The target is the ForF protein from Sulfurihydrogenibium.

Target sequence: MELKEKLQKVQEKLENANINPDIDLEFFFFDENSNPLTKPYILVKYYPTETDVRESKIELSQSLLNEDVDNIVGFITFQIENFESEIDSVEFGGE

Starting minibinder sequence: SAEEARLAAQRAIDGIRELRGLVTDPTKKELLARLEREVIAGEFKPQSPFTKEVRAAFRGEYREEFDRLWPLLNDAKNKRAAQ

The two are predicted to dock like this:
């Protein structure tokens, strides 16, 4: 599978994933000519409150990009869940 | 099944209408009206630019109500995709 097609499928699956409504994903996979970026990544924005935003960058390493689409999506989903859990623990876990 | 997809869509539509009935801000009411149209048309996408705008609009007032609606929206999407 060509890298462009793989990244398109990864993005489509994540855009349709049932992810926490307070998490916004921004995809940085392609340049202005629709060519894959050398270092594609996802910016994850978590809003634990209306005005509070926490951001994390999930970079897609070359070794990860060699995995199939479902494995790449699973890794990204896992990283999103870890990020959300980490932020929730800081907000409430010190109690 | 087609019946499961229809029922899931109806539950989502009912939830949208219930929340729209609580909301007084006309801009937020219009967001919910468009969200309903997207569910009816099978066009709902959780991370679309429009849906991000809806989620942002309900991160303060009515956040709990919107959070309860969210799984109904996704169920409608998933059941339709299974057709």
């Amino acid at each position: 599978m060509e890298l462009k097609e793989k990244l398109q499928k990864v993005q489509e699956k994540l855009e349709n994933a049932n992810i926490n409504p307070d998490i916004d994903l921004e995809f940085f996979f392609f340049d202005e000519n629709s060519n894959p970026l050398t270092k594609p990544y996802i910016l994850v924005k978590y809003y634990p409150t209306e005005t509070d935003v926490r951001e994390s960058k999930i970079e897609l390493s070359q070794s990860l990009l060699n995995e199939d689409v479902d494995n790449i999506v699973g890794f990204i989903t896992f990283q999103i869940e870890n990020f959300e859990s980490e932020i929730d623990s800081v907000e409430f876990g010190g109690e | 099944s087609a019946e499961e997809a229809r029922l899931a869509a109806q539950r989502a539509i009912d939830g949208i209408r219930e929340l729209r009935g609580l909301v007084t801000d006309p801009t937020k009411k219009e967001l919910l009206a468009r969200l309903e149209r997207e569910v009816i048309a099978g066009e709902f996408k959780p991370q679309s630019p429009f849906t991000k705008e809806v989620r942002a609009a309900f991160r303060g007032e009515y956040r709990e109500e919107f959070d309860r609606l969210w799984p109904l929206l996704n169920d409608a999407k998933n059941k339709r995709a299974a057709q």

All structures and binding effects described here were inferred by computation, not observed in experiments.

The first variant, p.Arg59Lys, was predicted to weaken binding greatly. In a binder loop, Arg59 had formed salt bridges with target Asp22 and Asp24, hydrogen-bonded to the Pro21 backbone and rested against Tyr47 and Glu50. With lysine, the complex could not be modelled reliably. Lysine kept the charge, but probably could not replace arginine's broad guanidinium group, which can engage several partners at once.

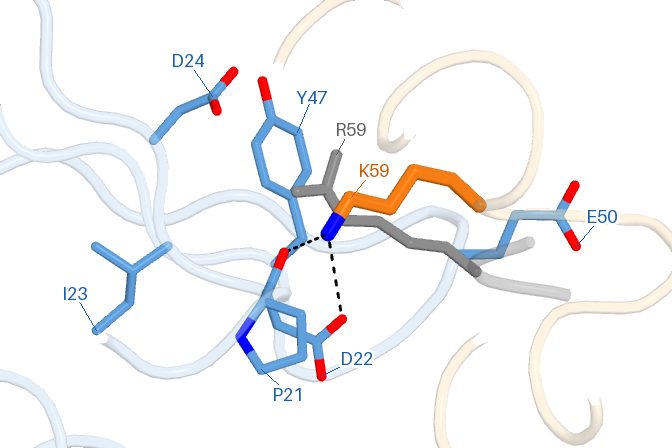
The p.Arg59Lys site, with the old side chain in gray, the new one in orange, and target residues including Asp22, Asp24 and Tyr47 in blue. These views use one predicted model apiece and draw its polar contacts as dashes; the description keeps to bonds found in a majority of the models.

The loop mutation p.Gln47Phe came out behind in the prediction. Binder Gln47 had hydrogen-bonded to the backbone of target strand residues Ile23 and Leu25, and its own backbone had bonded to that of Glu15. Phenylalanine lay against target Glu15, Ile19 and Leu25 without these bonds, and binder Arg59 lost its bond to target Pro21. Nonpolar contact apparently did not compensate for the missing amide.

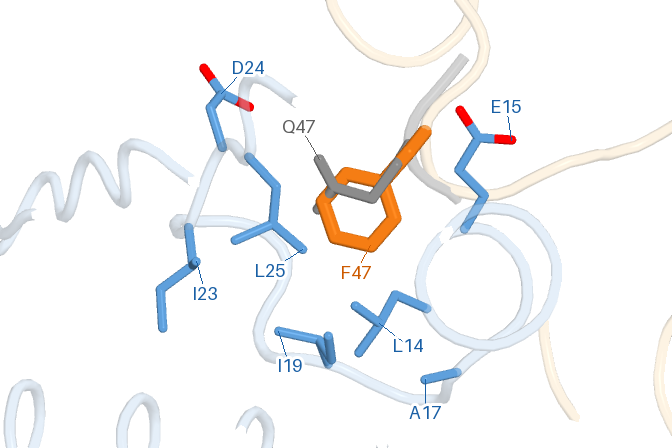
Close-up of p.Gln47Phe with target Glu15, Ile19, Ile23 and Leu25.

In the binder's third helix, p.Arg55Lys was predicted to strengthen binding and became the best design so far. Lysine retained the salt bridge to target Asp24, the hydrogen bond to the Ile23 backbone and the contact with Pro21, though not the bond to the Pro21 backbone. Binder Gln47 also lost its backbone bond to target Glu15, and binder Arg59 its bridge to target Asp22. The contacts showed that lysine could serve here but did not explain the gain.

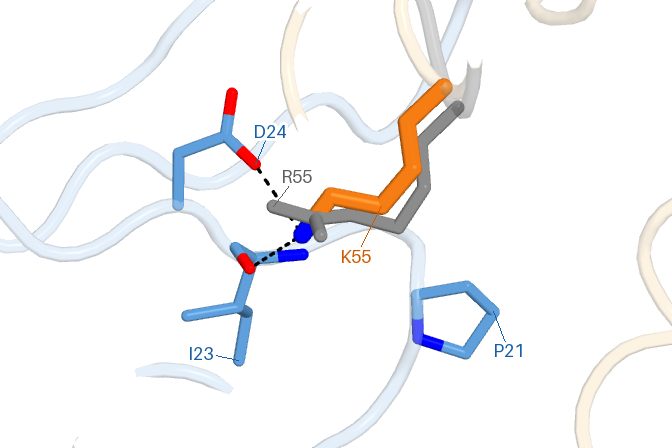
Close-up of p.Arg55Lys with target Pro21, Ile23 and Asp24.

The variant p.Lys55His + p.Arg59Trp was computed to be highly unfavorable. The binder sat differently, with His55 hydrogen-bonding to target Asn18 and Trp59 lying along target Ile19, Asn20 and Pro21. Neither paired with target Asp24 as its predecessor had. Removing both positive charges may have unmoored the binder, although their effects could not be separated.

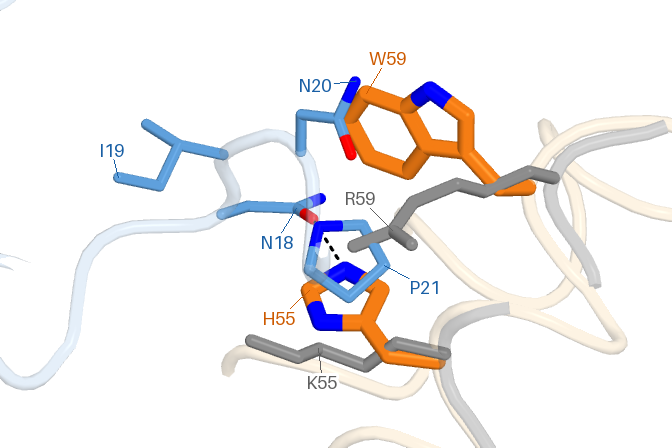
Close-up of p.Lys55His + p.Arg59Trp with target Asn18 through Pro21, the old binder laid onto the new pose.

The combination p.Pro46Ala + p.Lys55Ile + p.Asp67Glu was expected to hurt badly. Binder Ala46 gave up proline's contact with target Asn16, Ile55 touched target Pro21 without lysine's polar bonds, and Glu67 still held a negative charge near target Asp22. Binder Lys52 gained a bridge to target Asp24, but Gln47 lost its bonds to the target strand. The loss of charge at 55 or a looser loop at 46 could each have contributed.

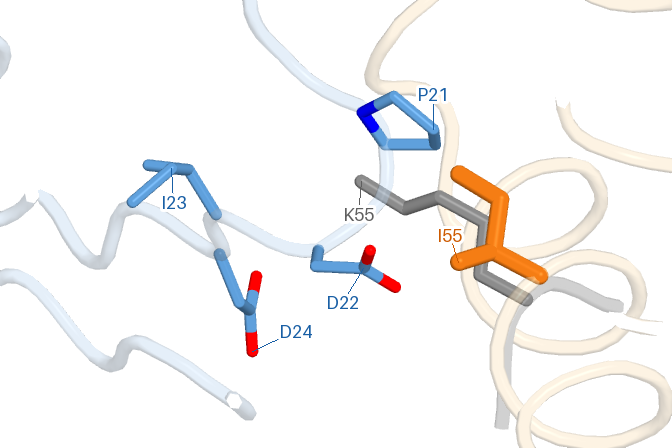
Close-up of p.Lys55Ile with target Pro21 through Asp24.

The variant p.Lys55Arg + p.Asp67Arg + p.Asn78His came out ahead in the prediction and became the best design so far. Restored Arg55 again bonded to the target Pro21 backbone. In the fourth helix, Arg67 replaced a repulsion with a salt bridge to target Asp22, and also reached Asn20 and Pro21; His78 made no lasting contact. Binder Lys45 gained a bridge to target Glu12 and Gln47 recovered its bond to target Glu15, while Lys52 lost one to target Leu25. The charge reversal was a plausible cause of the gain, but was not tested alone.

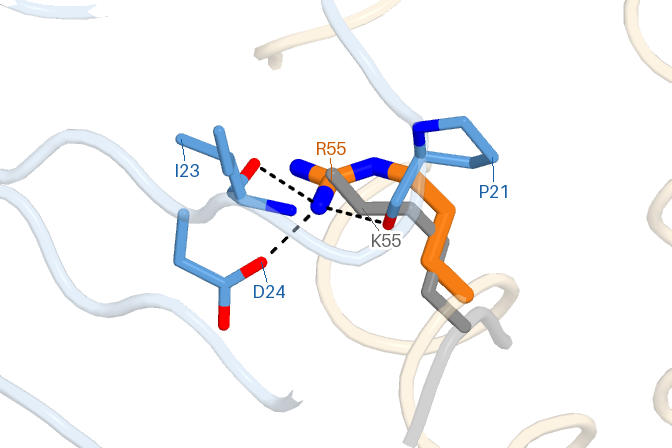
Close-up of p.Lys55Arg with target Pro21, Ile23 and Asp24.

On this new background, p.Arg59Lys was again predicted to weaken binding sharply. Lysine still touched target Tyr47 and Glu50 but lacked arginine's bonds to Pro21, Asp22 and Asp24. Binder Arg67 also let go of target Asn20 and Pro21, and Lys45 of target Glu12. Charge alone seemed insufficient at 59, even with another arginine nearby.

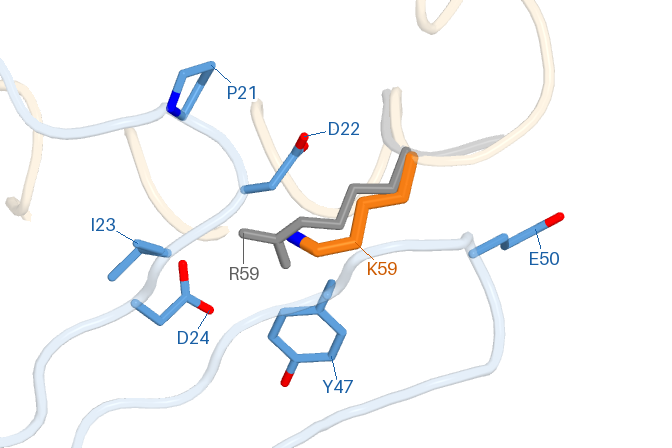
Close-up of p.Arg59Lys with target Pro21, Asp22, Asp24, Tyr47 and Glu50.

The fourth-helix pair p.Phe66Ile + p.Pro71Asp was expected to help and was carried forward in the best design so far. Binder Phe66 had only grazed target Pro21, and neither new residue held a steady contact. Elsewhere, binder Lys45 gained a salt bridge to target Glu15 and Arg63 a contact with target Thr49, while Arg55 and Arg59 lost bonds to the target backbone. Any benefit was probably indirect: removing a proline can make a helix more regular, though neither mutation was isolated.

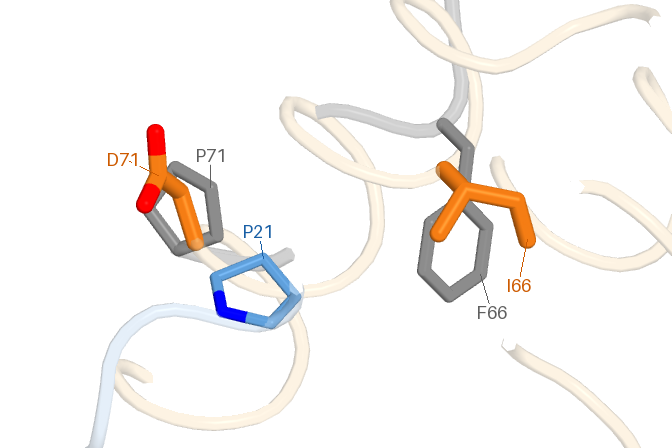
Close-up of p.Phe66Ile + p.Pro71Asp with target Pro21.

A large loss in predicted binding followed p.Gly60Tyr + p.Arg63Ala + p.Lys77Thr, and no dependable placement emerged. Binder Arg63 had paired with target Asp22 and bonded to the Tyr47 backbone, while Lys77 had hydrogen-bonded to target Asn16. Shortening those helix side chains may have removed anchors, and tyrosine may have strained the loop at Gly60.

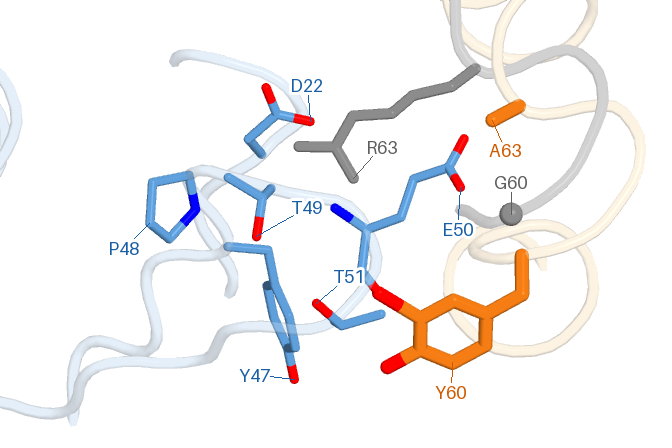
Close-up of p.Gly60Tyr + p.Arg63Ala with target Asp22 and Tyr47 through Thr51.

By itself, p.Gly60Glu was computed to be about neutral and was not retained. Like glycine, glutamate only brushed target Glu50, while binder Lys52 regained its bond to the target Leu25 backbone. Glycine therefore did not appear essential here.

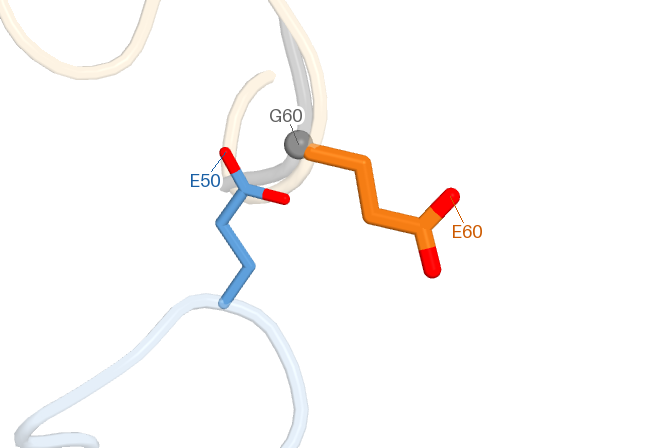
Close-up of p.Gly60Glu with target Glu50.

The variant p.Gln47Asn + p.Arg67Pro came out far behind in the prediction, leaving the binder's position uncertain. Asparagine kept an amide but may have been too short to reach the target Ile23 and Leu25 backbone. Proline could not maintain the bridge to target Asp22 and risked kinking the fourth helix. Either mutation might have been responsible.

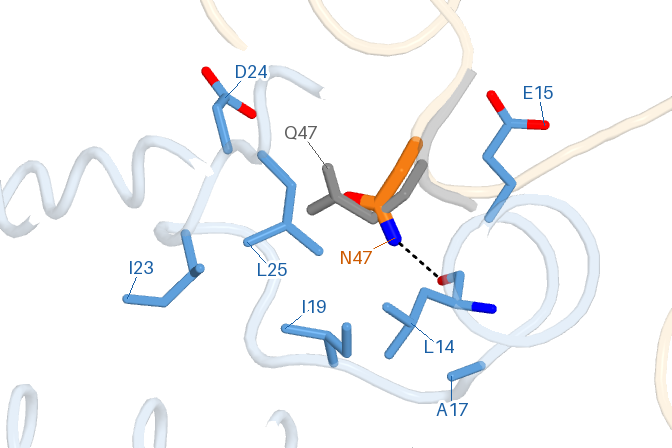
Close-up of p.Gln47Asn with target Glu15, Ile23, Asp24 and Leu25.

The pair p.Arg59Tyr + p.Asn74Leu was predicted to weaken binding severely, and gave no trustworthy complex. Binder Arg59 had paired with target Asp24, and helix residue Asn74 had hydrogen-bonded to target Asn18. Tyrosine lacked the charge and leucine the polar group for those roles. The result fitted a need for arginine at 59 but left leucine's effect unresolved.

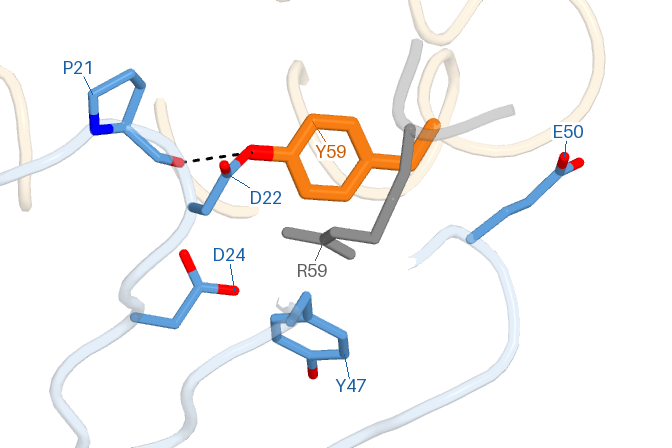
Close-up of p.Arg59Tyr with target Asp22, Asp24 and Tyr47.

Combining p.Arg59Met + p.Arg63Ile + p.Lys77Asn was expected to hurt greatly, and the binder could not be placed with confidence. The original side chains had bonded to target Asp24, Asp22 and Asn16, respectively. All the replacements were uncharged, which probably suited this acidic surface poorly, though no single one could be blamed.

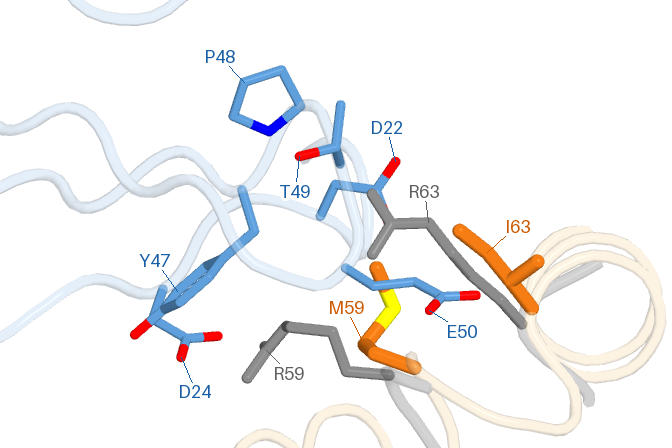
Close-up of p.Arg59Met + p.Arg63Ile with target Asp22, Asp24 and Tyr47, the variant laid onto the earlier design's pose.

The mutation p.Gln47Tyr was computed to be strongly unfavorable. The binder's new tyrosine touched only target Glu15, abandoning glutamine's backbone bonds and its contacts with Asp24 and Leu25. Nearby, binder Lys45 lost its bridges to target Glu12 and Glu15. As with phenylalanine, a bulky ring seemed a poor substitute for a slender amide against the strand.

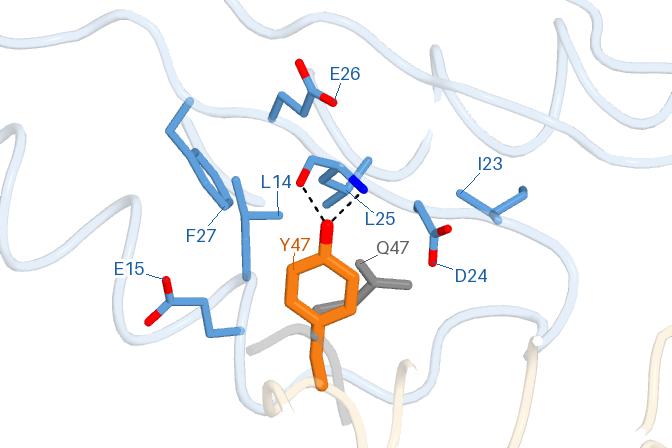
Close-up of p.Gln47Tyr with target Glu15 and Ile23 through Phe27.

In the same loop, p.Lys45Tyr came out behind in the prediction. Tyrosine leaned against target Glu15 and Asn16 but could not form lysine's salt bridges to Glu12 and Glu15. Binder Lys52 also lost a bridge to target Glu26. New bonds to the target backbone from binder Lys52, Arg55 and Lys77 apparently did not offset the lost charge pairing.

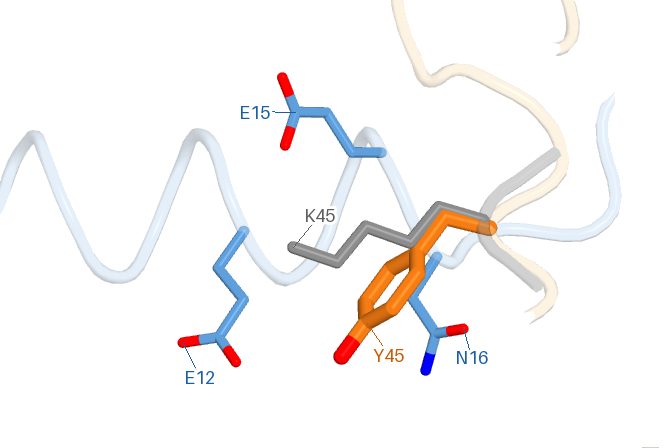
Close-up of p.Lys45Tyr with target Glu12, Glu15 and Asn16.

The neighboring mutation p.Phe44Leu was predicted to weaken binding substantially. Both side chains made only glancing contact with target Asn16, so the interface did not explain the result. The ring may have supported the binder loop carrying Lys45 and Gln47.

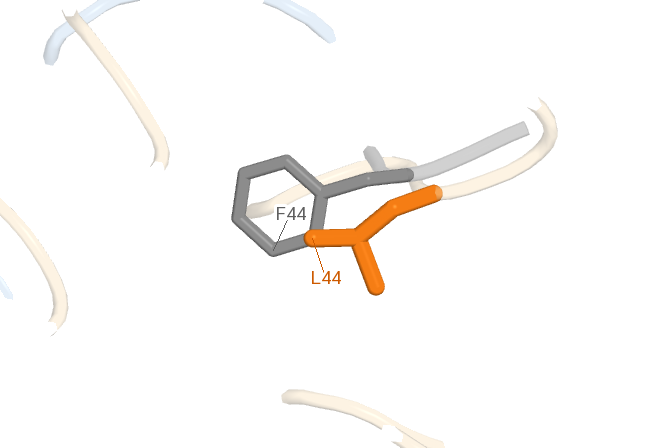
Close-up of p.Phe44Leu, with no target residue near enough to be drawn.

The best design overall carried p.Phe66Ile + p.Asp67Arg + p.Pro71Asp + p.Asn78His, with arginine restored at 55. It came out far ahead of the start in the prediction, with a confidently modelled interface.

Final sequence: SAEEARLAAQRAIDGIRELRGLVTDPTKKELLARLEREVIAGEFKPQSPFTKEVRAAFRGEYREEIRRLWDLLNDAKHKRAAQ

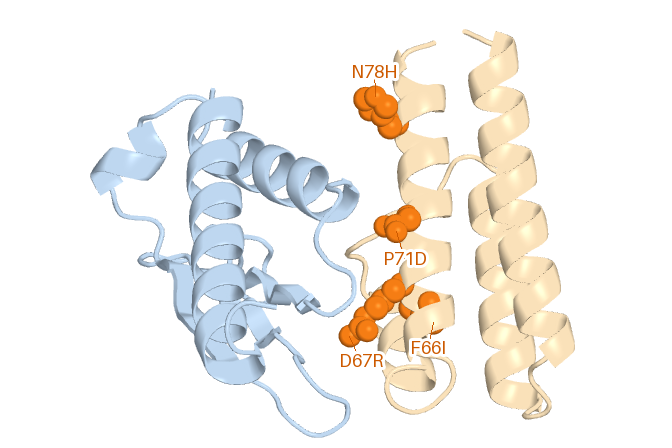
The final complex, with the target in pale blue, the binder in pale orange and side chains that differ from the start as orange spheres.

Overall, the predictions favored a binder that met this target's acidic residues with long, positive side chains and its exposed backbone with hydrogen bonds. The clearest preferences were for binder Arg59 beside target Asp24, Gln47 against the backbone of target Ile23 and Leu25, Lys45 between target Glu12 and Glu15, and Phe44 despite its scant contact. Position 55 accepted lysine or arginine near target Asp24. Binder Arg63 and Arg67 facing target Asp22, and Asn74 and Lys77 bonding to target Asn18 and Asn16, were supported only by combined mutations. Binder Lys52 paired with target Glu26 and Trp70 rested on target Pro21, but neither was varied.

The predictions argued against lysine at 59, aromatic rings at 45 or 47, and leucine at 44. Less directly, they disfavored removing positive charge from the interface, placing an acidic residue at 67, and putting proline within the fourth helix.